The target was a DNA-binding transcriptional regulator of the MarR family, from Actinomycetes, and the binder was a nanobody.

Target sequence: MSTVGSVRNLMTELTSDEIRLWRAWTSASEVSRRRIADDVGAATGLSASDFGVLSRLVHLGEGTLRQNELAASMDWHRSRLSHQLSRMEQRGQVSRSSAGGGMVVTITDAGRAAIDAARPVHAEAVRKHLSGLVPEGQFDAFVDALERIAEGA

Starting nanobody sequence: DVQLVESGGGLVQAGGSLRVSCAASGRTSRIFLVGWFRQAPGKEREFVAAITWILGTTYYADSVKGRFTISRDSAKNTVYLQMNSLKPEDTAVYYCAAIRLGYGFGLSDRGYYVYWGQGTQVTVSS

Modelled complex:
Amino acid sequence: MSTVGSVRNLMTELTSDEIRLWRAWTSASEVSRRRIADDVGAATGLSASDFGVLSRLVHLGEGTLRQNELAASMDWHRSRLSHQLSRMEQRGQVSRSSAGGGMVVTITDAGRAAIDAARPVHAEAVRKHLSGLVPEGQFDAFVDALERIAEGA
Amino acid sequence: DVQLVESGGGLVQAGGSLRVSCAASGRTSRIFLVGWFRQAPGKEREFVAAITWILGTTYYADSVKGRFTISRDSAKNTVYLQMNSLKPEDTAVYYCAAIRLGYGFGLSDRGYYVYWGQGTQVTVSS
């Protein structure tokens, strides 16, 4: 606990334990996410964004999703997704067409082969850089805490 | 801070119909998609159907296609699962669940669903 001789205003300053938590969270979340993305990229050539798009197309859309629905599922602005899809089209991973009053994104055979190859690499990377580092017996408590934080409750 | 409450479960004869409801409350703007899962005794929880919150796009497990219909009443923040031509193997606890806007998306994997209801029992007798 890092108290600099004043405890009367704890409501306006972080405690030592709060500082420790904030710093650990900030570091762990960035580093683990980066290392997982690096492992997938090194093995498959897919970025984290490539993986996110392809996995949604396969698991949500059965190979096809409306572009605005894909953007919503990723919580991205329309322009960010459009740029991402343009790059993926150039690599032959997806295609876009007009249908039903909007743009539709379809995974190609090459895109499907890429995500199929990437999923086991991603699973191993998650084990190596995140889940496997959680101490035995603490897994459920850790997940519960993270879910509470994400809820904002 | 999203709460999901199921209702409408019960006992029904094979070949019959039943509608279950999922009422959402709280910060419903955080919802991307609502899905139904079911769990029979001794079995793993399995995906049944889902509907996207805004656009109303529907998805179904192969085992229920053509028999079940998922829909949404946006004014009531309620999702319905109409179950027709029910079979004894449809007997299960039916759970309503929702995916939050953002990453970690998978339709049939319960690990992507952040919000869950308490479940409602559906029993289909021979």
């Amino acid at each position: 606990m890092s108290t600099v001789g004043s405890v009367r205003n704890l409501m306006t300053e972080l405690t030592s334990d709060e500082i420790r938590l904030w710093r650990a969270w900030t570091s762990a979340s960035e580093v683990s996410r980066r290392r997982i993305a690096d492992d997938v990229g090194a093995a498959t050539g897919l970025s984290a964004s490539d993986f996110g798009v392809l996995s949604r197309l396969v698991h949500l859309g059965e190979g096809t999703l409306r572009q605005n629905e894909l953007a919503a599922s990723m919580d991205w602005h329309r322009s960010r997704l459009s740029h991402q899809l343009s790059r993926m089209e150039q690599r032959g991973q997806v295609s876009r067409s007009s249908a039903g009053g909007g743009m539709v994104v379809t995974i190609t055979d090459a895109g499907r082969a890429a995500i199929d190859a990437a999923r086991p690499v991603h699973a191993e990377a998650v084990r190596k850089h995140l889940s496997g580092l959680v101490p035995e017996g603490q897994f459920d408590a850790f997940v519960d805490a993270l879910e509470r934080i994400a809820e904002g409750a | 801070d999203v709460q999901l409450v199921e209702s409408g479960g019960g006992l029904v004869q094979a070949g019959g119909s039943l509608r279950v409801s999922c009422a959402a409350s709280g910060r419903t703007s955080r919802i991307f998609l609502v899905g139904w899962f079911r769990q029979a005794p001794g079995k793993e929880r399995e995906f049944v159907a889902a509907i996207t919150w805004i656009l109303g796009t529907t998805y179904y497990a192969d085992s229920v296609k053509g028999r079940f219909t998922i829909s949404r009443d946006s004014a009531k923040n309620t999702v319905y699962l109409q179950m027709n031509s029910l079979k004894p193997e449809d007997t299960a606890v039916y759970y309503c669940a929702a995916i939050r806007l953002g990453y970690g998306f998978g339709l049939s994997d319960r690990g992507y669903y952040v919000y869950w209801g308490q479940g409602t029992q559906v029993t289909v007798s021979s």

The site on the target included a helical stretch from Ser55 to Gly61, a loop at Glu62, a short strand from Thr64 to Arg66, and a second helical stretch from Asn68 to Met74, followed by Asp75. Glu147, Ala150 and Glu151, in a helix near the C-terminus, completed it. Residues are numbered sequentially along each chain, so nanobody positions do not follow an antibody numbering scheme.

All structures and binding outcomes described here came from computational prediction, and none was measured. Each variant was compared with the best design so far, called the parent. The first parent was the starting nanobody, which could not be placed on the target with confidence.

## Variant 1: position 32

The first swap changed the nanobody's phenylalanine 32 to glutamine, in CDR1. With the parent's placement uncertain, Phe32 had no known partner. Computed binding went down, and the swap was dropped. The variant also lacked a reliable pose, so no contact could explain the cost of trading an aromatic ring for a polar amide.

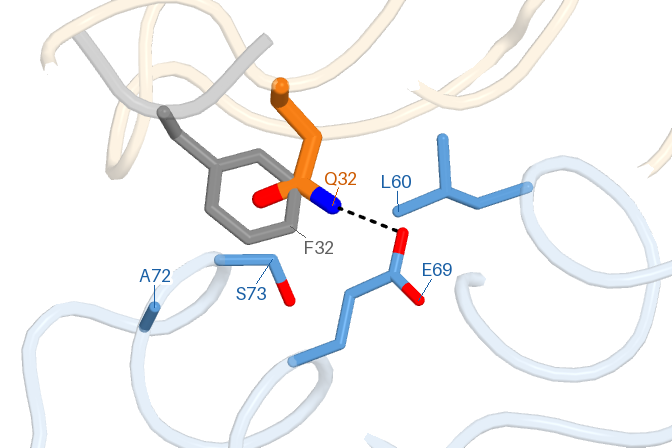
Phenylalanine 32 to glutamine near the target's Leu60, Glu69, Ala72 and Ser73, with the old side chain gray, the new one orange and target residues blue. Here and below, any dashes link polar atoms that lie close in one sampled model; the discussion ignores those that don't recur across predictions.

## Variant 2: positions 102, 105 and 114

Three CDR3 residues, none with established contacts, changed together: glycine 102 to alanine, phenylalanine 105 to leucine and valine 114 to methionine. This variant was predicted to bind worse, and the parent stayed. Its pose was unresolved, and the loss could not be assigned to any one swap.

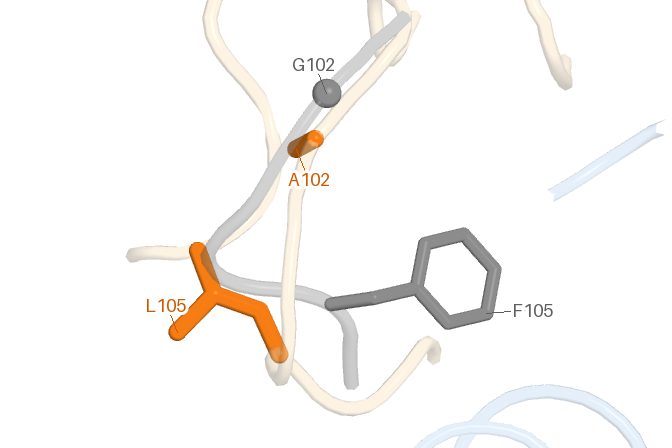
Glycine 102 to alanine and phenylalanine 105 to leucine, with the parent laid onto the variant's pose and no target residue close enough to draw.

## Variant 3: positions 52, 57 and 59

In CDR2, whose contacts were likewise unknown, the swaps were threonine 52 to leucine, threonine 57 to glutamate and tyrosine 59 to valine. The combination underperformed in silico and was discarded. It removed three hydroxyl groups, but without a trustworthy pose there was no telling whether that mattered.

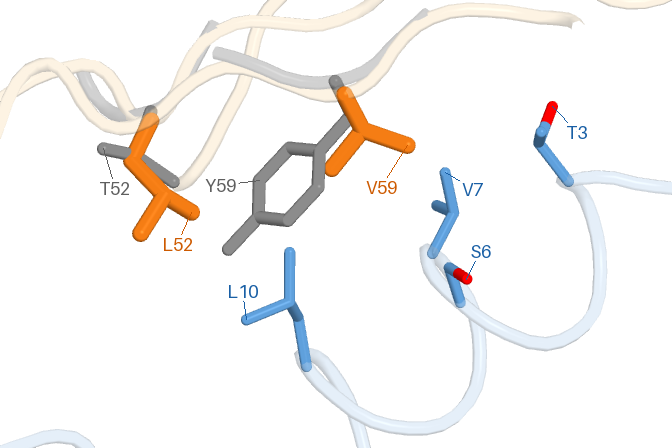
Tyrosine 59 to valine and threonine 52 to leucine, with the parent laid onto the variant's pose, near the target's Thr3, Ser6, Val7 and Leu10.

## Variant 4: positions 52, 103 and 115

This variant combined threonine 52 to valine in CDR2 with tyrosine 103 to tryptophan and tyrosine 115 to phenylalanine in CDR3. None of the old residues had a defined partner. The swaps were predicted to diminish binding and were not kept. Again hydroxyl groups had given way to more hydrophobic side chains, and again no dependable pose emerged.

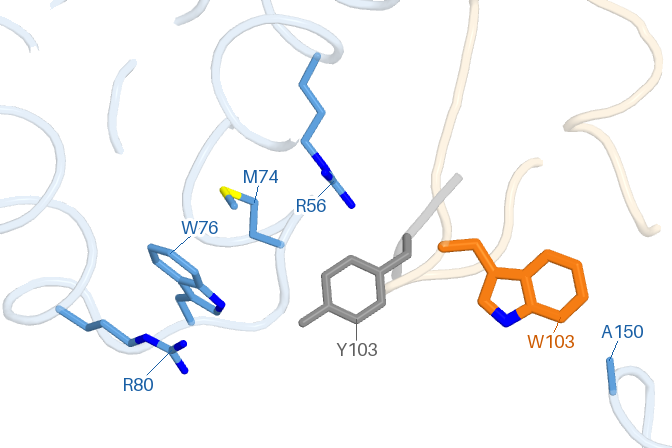
Tyrosine 103 to tryptophan near the target's Arg56, Met74, Trp76, Arg80 and Ala150.

## Variant 5: positions 33, 105 and 115

Next came leucine 33 to tyrosine in CDR1, with phenylalanine 105 to tryptophan and tyrosine 115 to leucine in CDR3, all at positions without known contacts. The modelled interface deteriorated, so the parent was retained. Placement remained uncertain, leaving the three effects inseparable.

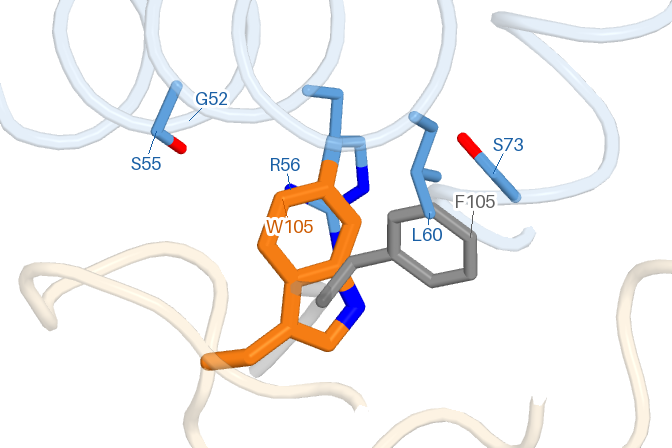
Phenylalanine 105 to tryptophan near the target's Gly52, Ser55, Arg56, Leu60 and Ser73.

## Variant 6: position 30

A single CDR1 swap, arginine 30 to leucine, replaced a positive side chain that had no assigned partner. Computed binding fell, and Arg30 stayed. The charge may have been useful against a site rich in acidic residues, although the variant gave no reliable pose to confirm this.

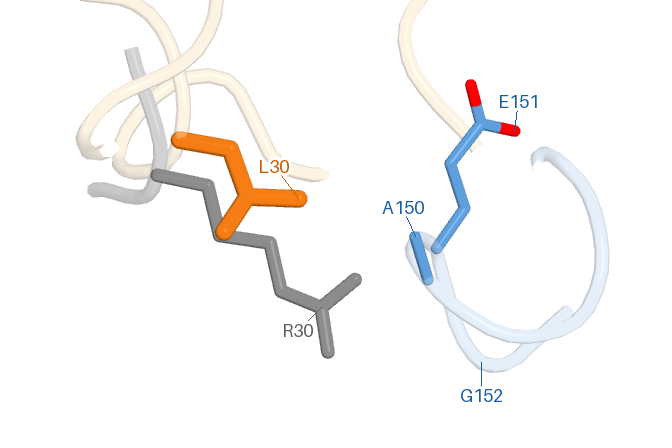
Arginine 30 to leucine near the target's Ala150, Glu151 and Gly152.

## Variant 7: position 105

Changing phenylalanine 105 to tyrosine added one hydroxyl group to a CDR3 ring whose surroundings were still undefined. The variant was predicted to bind far better and became the parent.

The nanobody now had a confident pose, with its Tyr105 lying against the target's Arg119 and His122. A polar tip may have suited these polar neighbors better than a bare ring did. No hydrogen bond from the hydroxyl was identified, however, so the contacts explained the large gain only in part.

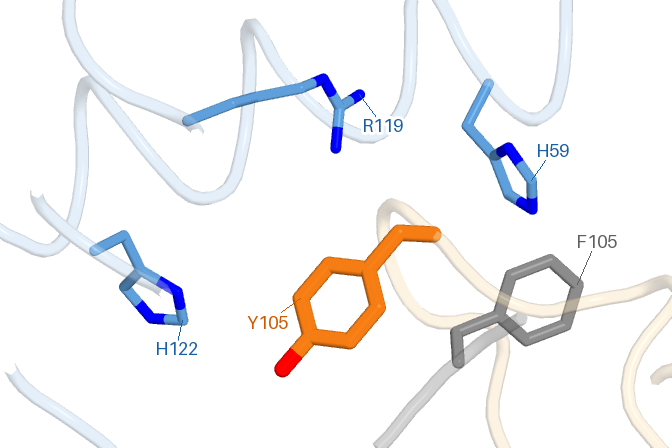
Phenylalanine 105 to tyrosine, with the parent laid onto the variant's pose, near the target's His59, Arg119 and His122.

## Variant 8: position 106

The next swap was glycine 106 to aspartate, in CDR3. In the parent, the glycine's backbone formed a hydrogen bond with the target's His59. Computed binding dropped sharply, and the swap was rejected.

The variant could no longer be placed reliably. Glycine fits tight spaces and adopts backbone angles that other residues resist, so a side chain here probably crowded the target or distorted the loop.

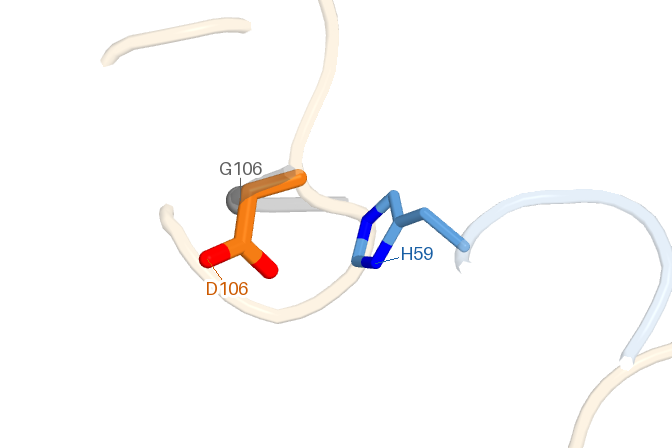
Glycine 106 to aspartate, with the variant laid onto the parent's pose, near the target's His59.

## Variant 9: position 101

This variant changed leucine 101 to lysine, at a CDR3 position that rested against the target's Asp75. It outperformed the parent in silico and replaced it.

Lys101 still lay against Asp75. A positive side chain plausibly suited that acidic neighbor better, although no salt bridge formed between them. Other contacts shifted as well. The nanobody's Gly104 moved its backbone hydrogen bond from the target's Arg119 to Arg56, and Tyr105 left the target's His122 and picked up Gly52. The binder's Gly106 lost its bond to His59, while its Arg30 gained a salt bridge with the target's Glu151. The benefit may have come from this wider resettling.

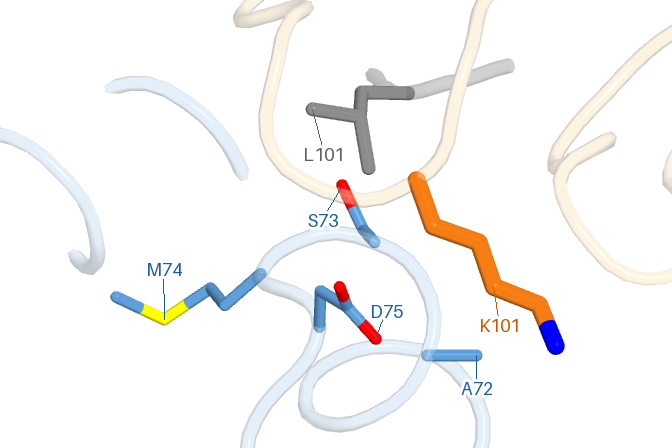
Leucine 101 to lysine near the target's Ala72, Ser73, Met74 and Asp75.

## Variant 10: position 105

By now the nanobody's Tyr105 sat against the target's Phe51, Gly52, Ser55 and Arg56, and the swap was tyrosine 105 to glutamate. Computed binding was essentially unchanged, so the parent kept its tyrosine.

Of those four partners Glu105 retained only Arg56, but formed a salt bridge with it. Elsewhere, the binder's Arg30 gained a hydrogen bond to the backbone of the target's Glu151, and its Phe32 lost contact with the target's Glu69. The new charge pair appeared to offset the lost packing, suggesting that a ring was not essential at position 105.

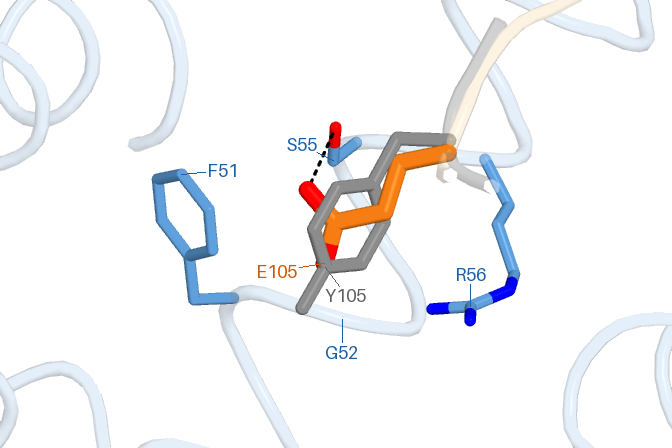
Tyrosine 105 to glutamate near the target's Phe51, Gly52, Ser55 and Arg56.

## Variant 11: positions 32, 105 and 106

Three swaps were combined: phenylalanine 32 to serine, tyrosine 105 to arginine and glycine 106 to glutamine. Phe32 had nestled against the target's Leu60, Glu69, Ala72 and Ser73. Tyr105 had the four partners just described, and Gly106 only grazed the target's His59 and Leu60. The modelled interface deteriorated severely, and the parent stood.

No confident pose survived. Serine could not fill the ring's space, arginine would bring a like charge toward the target's Arg56, and glutamine added bulk where aspartate had already been costly. Any of these could have been responsible.

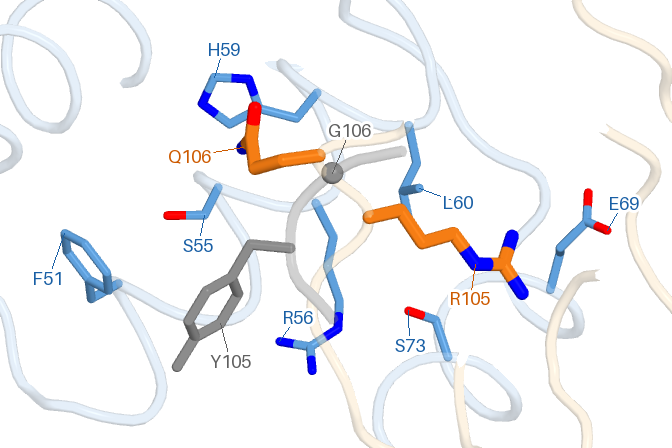
Tyrosine 105 to arginine and glycine 106 to glutamine, with the variant laid onto the parent's pose, near target residues including Phe51, Arg56, His59 and Leu60.

## Variant 12: position 103

The swap of tyrosine 103 to glutamine removed a CDR3 ring that lightly brushed the target's Arg56, Ser73 and Ala150. The variant was predicted to bind about as well as the parent and was not adopted.

Gln103 stayed in marginal contact with Arg56 and Ser73, and the binder's Arg30 again gained a bond to the backbone of the target's Glu151. The ring had apparently contributed little.

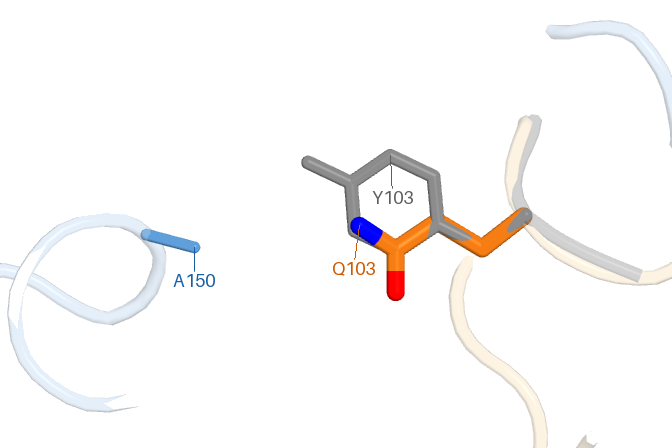
Tyrosine 103 to glutamine near the target's Ala150.

## Variant 13: positions 103, 107 and 108

Here tyrosine 103 to glutamine was joined by leucine 107 to lysine and serine 108 to arginine, all in CDR3. Tyr103 had only its light contacts, Leu107 leaned on the target's Leu60, and Ser108 had no lasting partner. Together the swaps were predicted to boost binding, and all three were carried forward.

Lys107 and Arg108 each formed a salt bridge with the target's Glu62. Lys107 also lay along the target's Leu60 and Glu62 and hydrogen-bonded to the backbone at His59 and Leu60, while Gln103 made a backbone-to-backbone bond with the target's Ser73. The binder's Tyr59 shifted from Leu60 to the target's Gly61 and Glu62, and the bond from its Arg30 to the Glu151 backbone reappeared.

Because the glutamine alone had been neutral, the gain probably came from placing positive charge beside Glu62. The shares of the lysine and the arginine could not be separated.

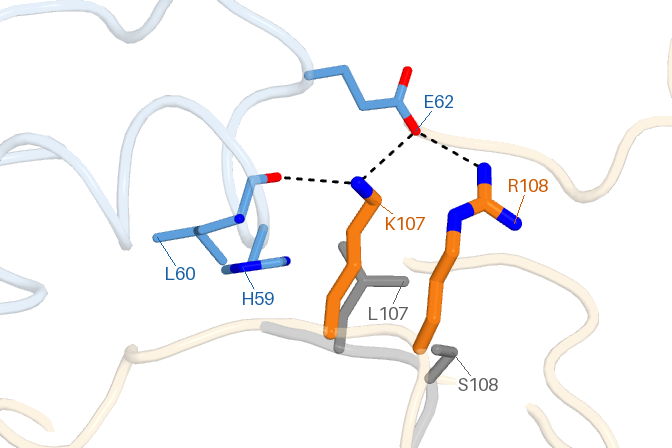
Leucine 107 to lysine and serine 108 to arginine near the target's His59, Leu60 and Glu62.

## Variant 14: position 32

Swapping phenylalanine 32 to arginine altered the CDR1 residue seated against the target's Leu60, Glu69, Ala72 and Ser73. The variant was predicted to bind far worse and was set aside.

Its pose became unreliable, despite the chance of pairing with Glu69. Glutamine, serine (among other swaps) and arginine had all fared poorly here, suggesting that this patch needed a bulky nonpolar surface more than a polar partner.

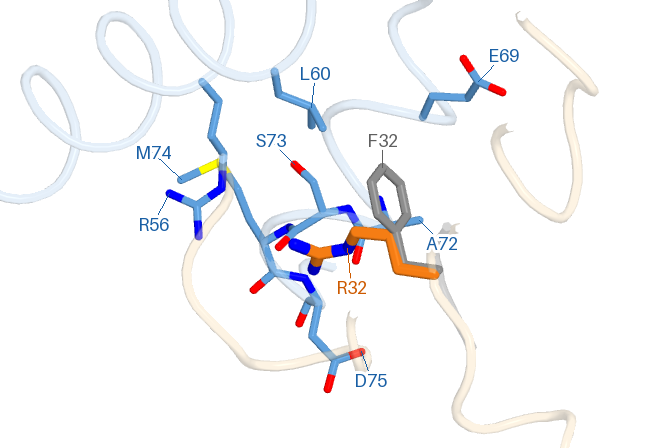
Phenylalanine 32 to arginine, with the variant laid onto the parent's pose, near target residues including Leu60, Glu69, Ala72 and Ser73.

## Variant 15: position 107

The swap of lysine 107 to arginine preserved the charge of a residue that touched the target's His59, Leu60 and Glu62. Computed binding held about level, and the lysine was retained.

Arg107 kept the hydrogen bonds and the salt bridge, and added a bond to the backbone of the target's Gly61. It stopped packing against Leu60, however, and the binder's Arg108 lost its own bridge to Glu62. The two arginines may have competed for one carboxylate, leaving no net gain.

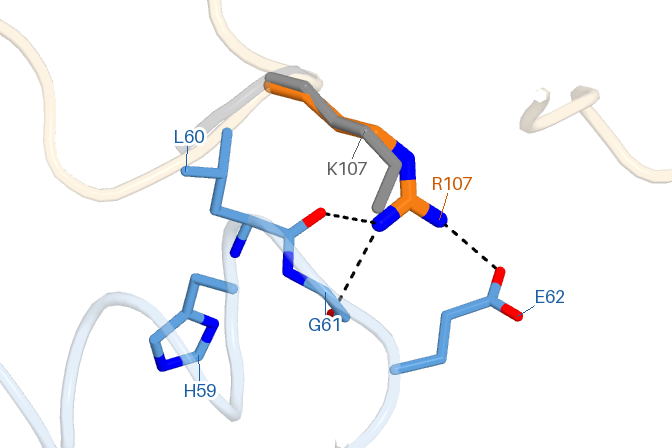
Lysine 107 to arginine near the target's His59, Leu60, Gly61 and Glu62.

## The resulting design

The best design was variant 13, which had a confident modelled interface and was predicted to bind far better than the starting nanobody. Its five changes, all in CDR3, were Lys101, Gln103, Tyr105, Lys107 and Arg108.

Final nanobody sequence: DVQLVESGGGLVQAGGSLRVSCAASGRTSRIFLVGWFRQAPGKEREFVAAITWILGTTYYADSVKGRFTISRDSAKNTVYLQMNSLKPEDTAVYYCAAIRKGQGYGKRDRGYYVYWGQGTQVTVSS

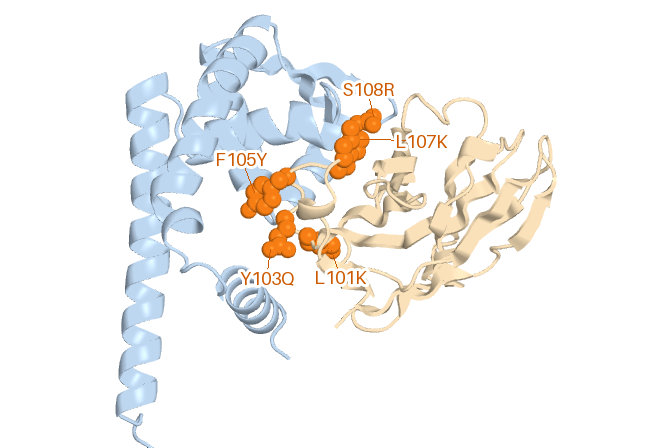
The whole final complex, with the target pale blue, the nanobody pale orange and the side chains that differ from the start as orange spheres.

## What the predictions favored

The predictions favored positive side chains facing the target's acidic residues. The nanobody's Lys107 and Arg108 paired with Glu62, its Arg100 with Glu147 and Glu151, and its Arg30 with Glu151. Arginine served about as well as lysine at position 107. Lysine was preferred to leucine at 101, although it had no steady contact in the final model.

Hydroxyl groups supplied further hydrogen bonds, from the binder's Thr52 and Thr57 to the target's Glu69, and from its Tyr115 to Glu151. The binder's Leu55 packed against the target's Arg66 and Glu69, and its Tyr59 against Gly61 and Glu62. None of these was varied alone. Neither was the binder's Asp1, which hydrogen-bonded to Glu151 through its backbone but also placed a like charge beside it.

The patch formed by the target's Leu60, Glu69, Ala72 and Ser73 favored a nonpolar ring, supplied by the binder's Phe32. The backbone of binder residues 102 to 104 bonded to the target's Arg56, Ala72 and Ser73, with either tyrosine or glutamine tolerated at 103. Beside Arg56, binder position 105 accepted tyrosine or glutamate.

The changes to avoid, according to the predictions, were a polar or charged replacement for Phe32, loss of the charge at Arg30, a return to phenylalanine at 105, and aspartate, or probably any sizable side chain, in place of Gly106.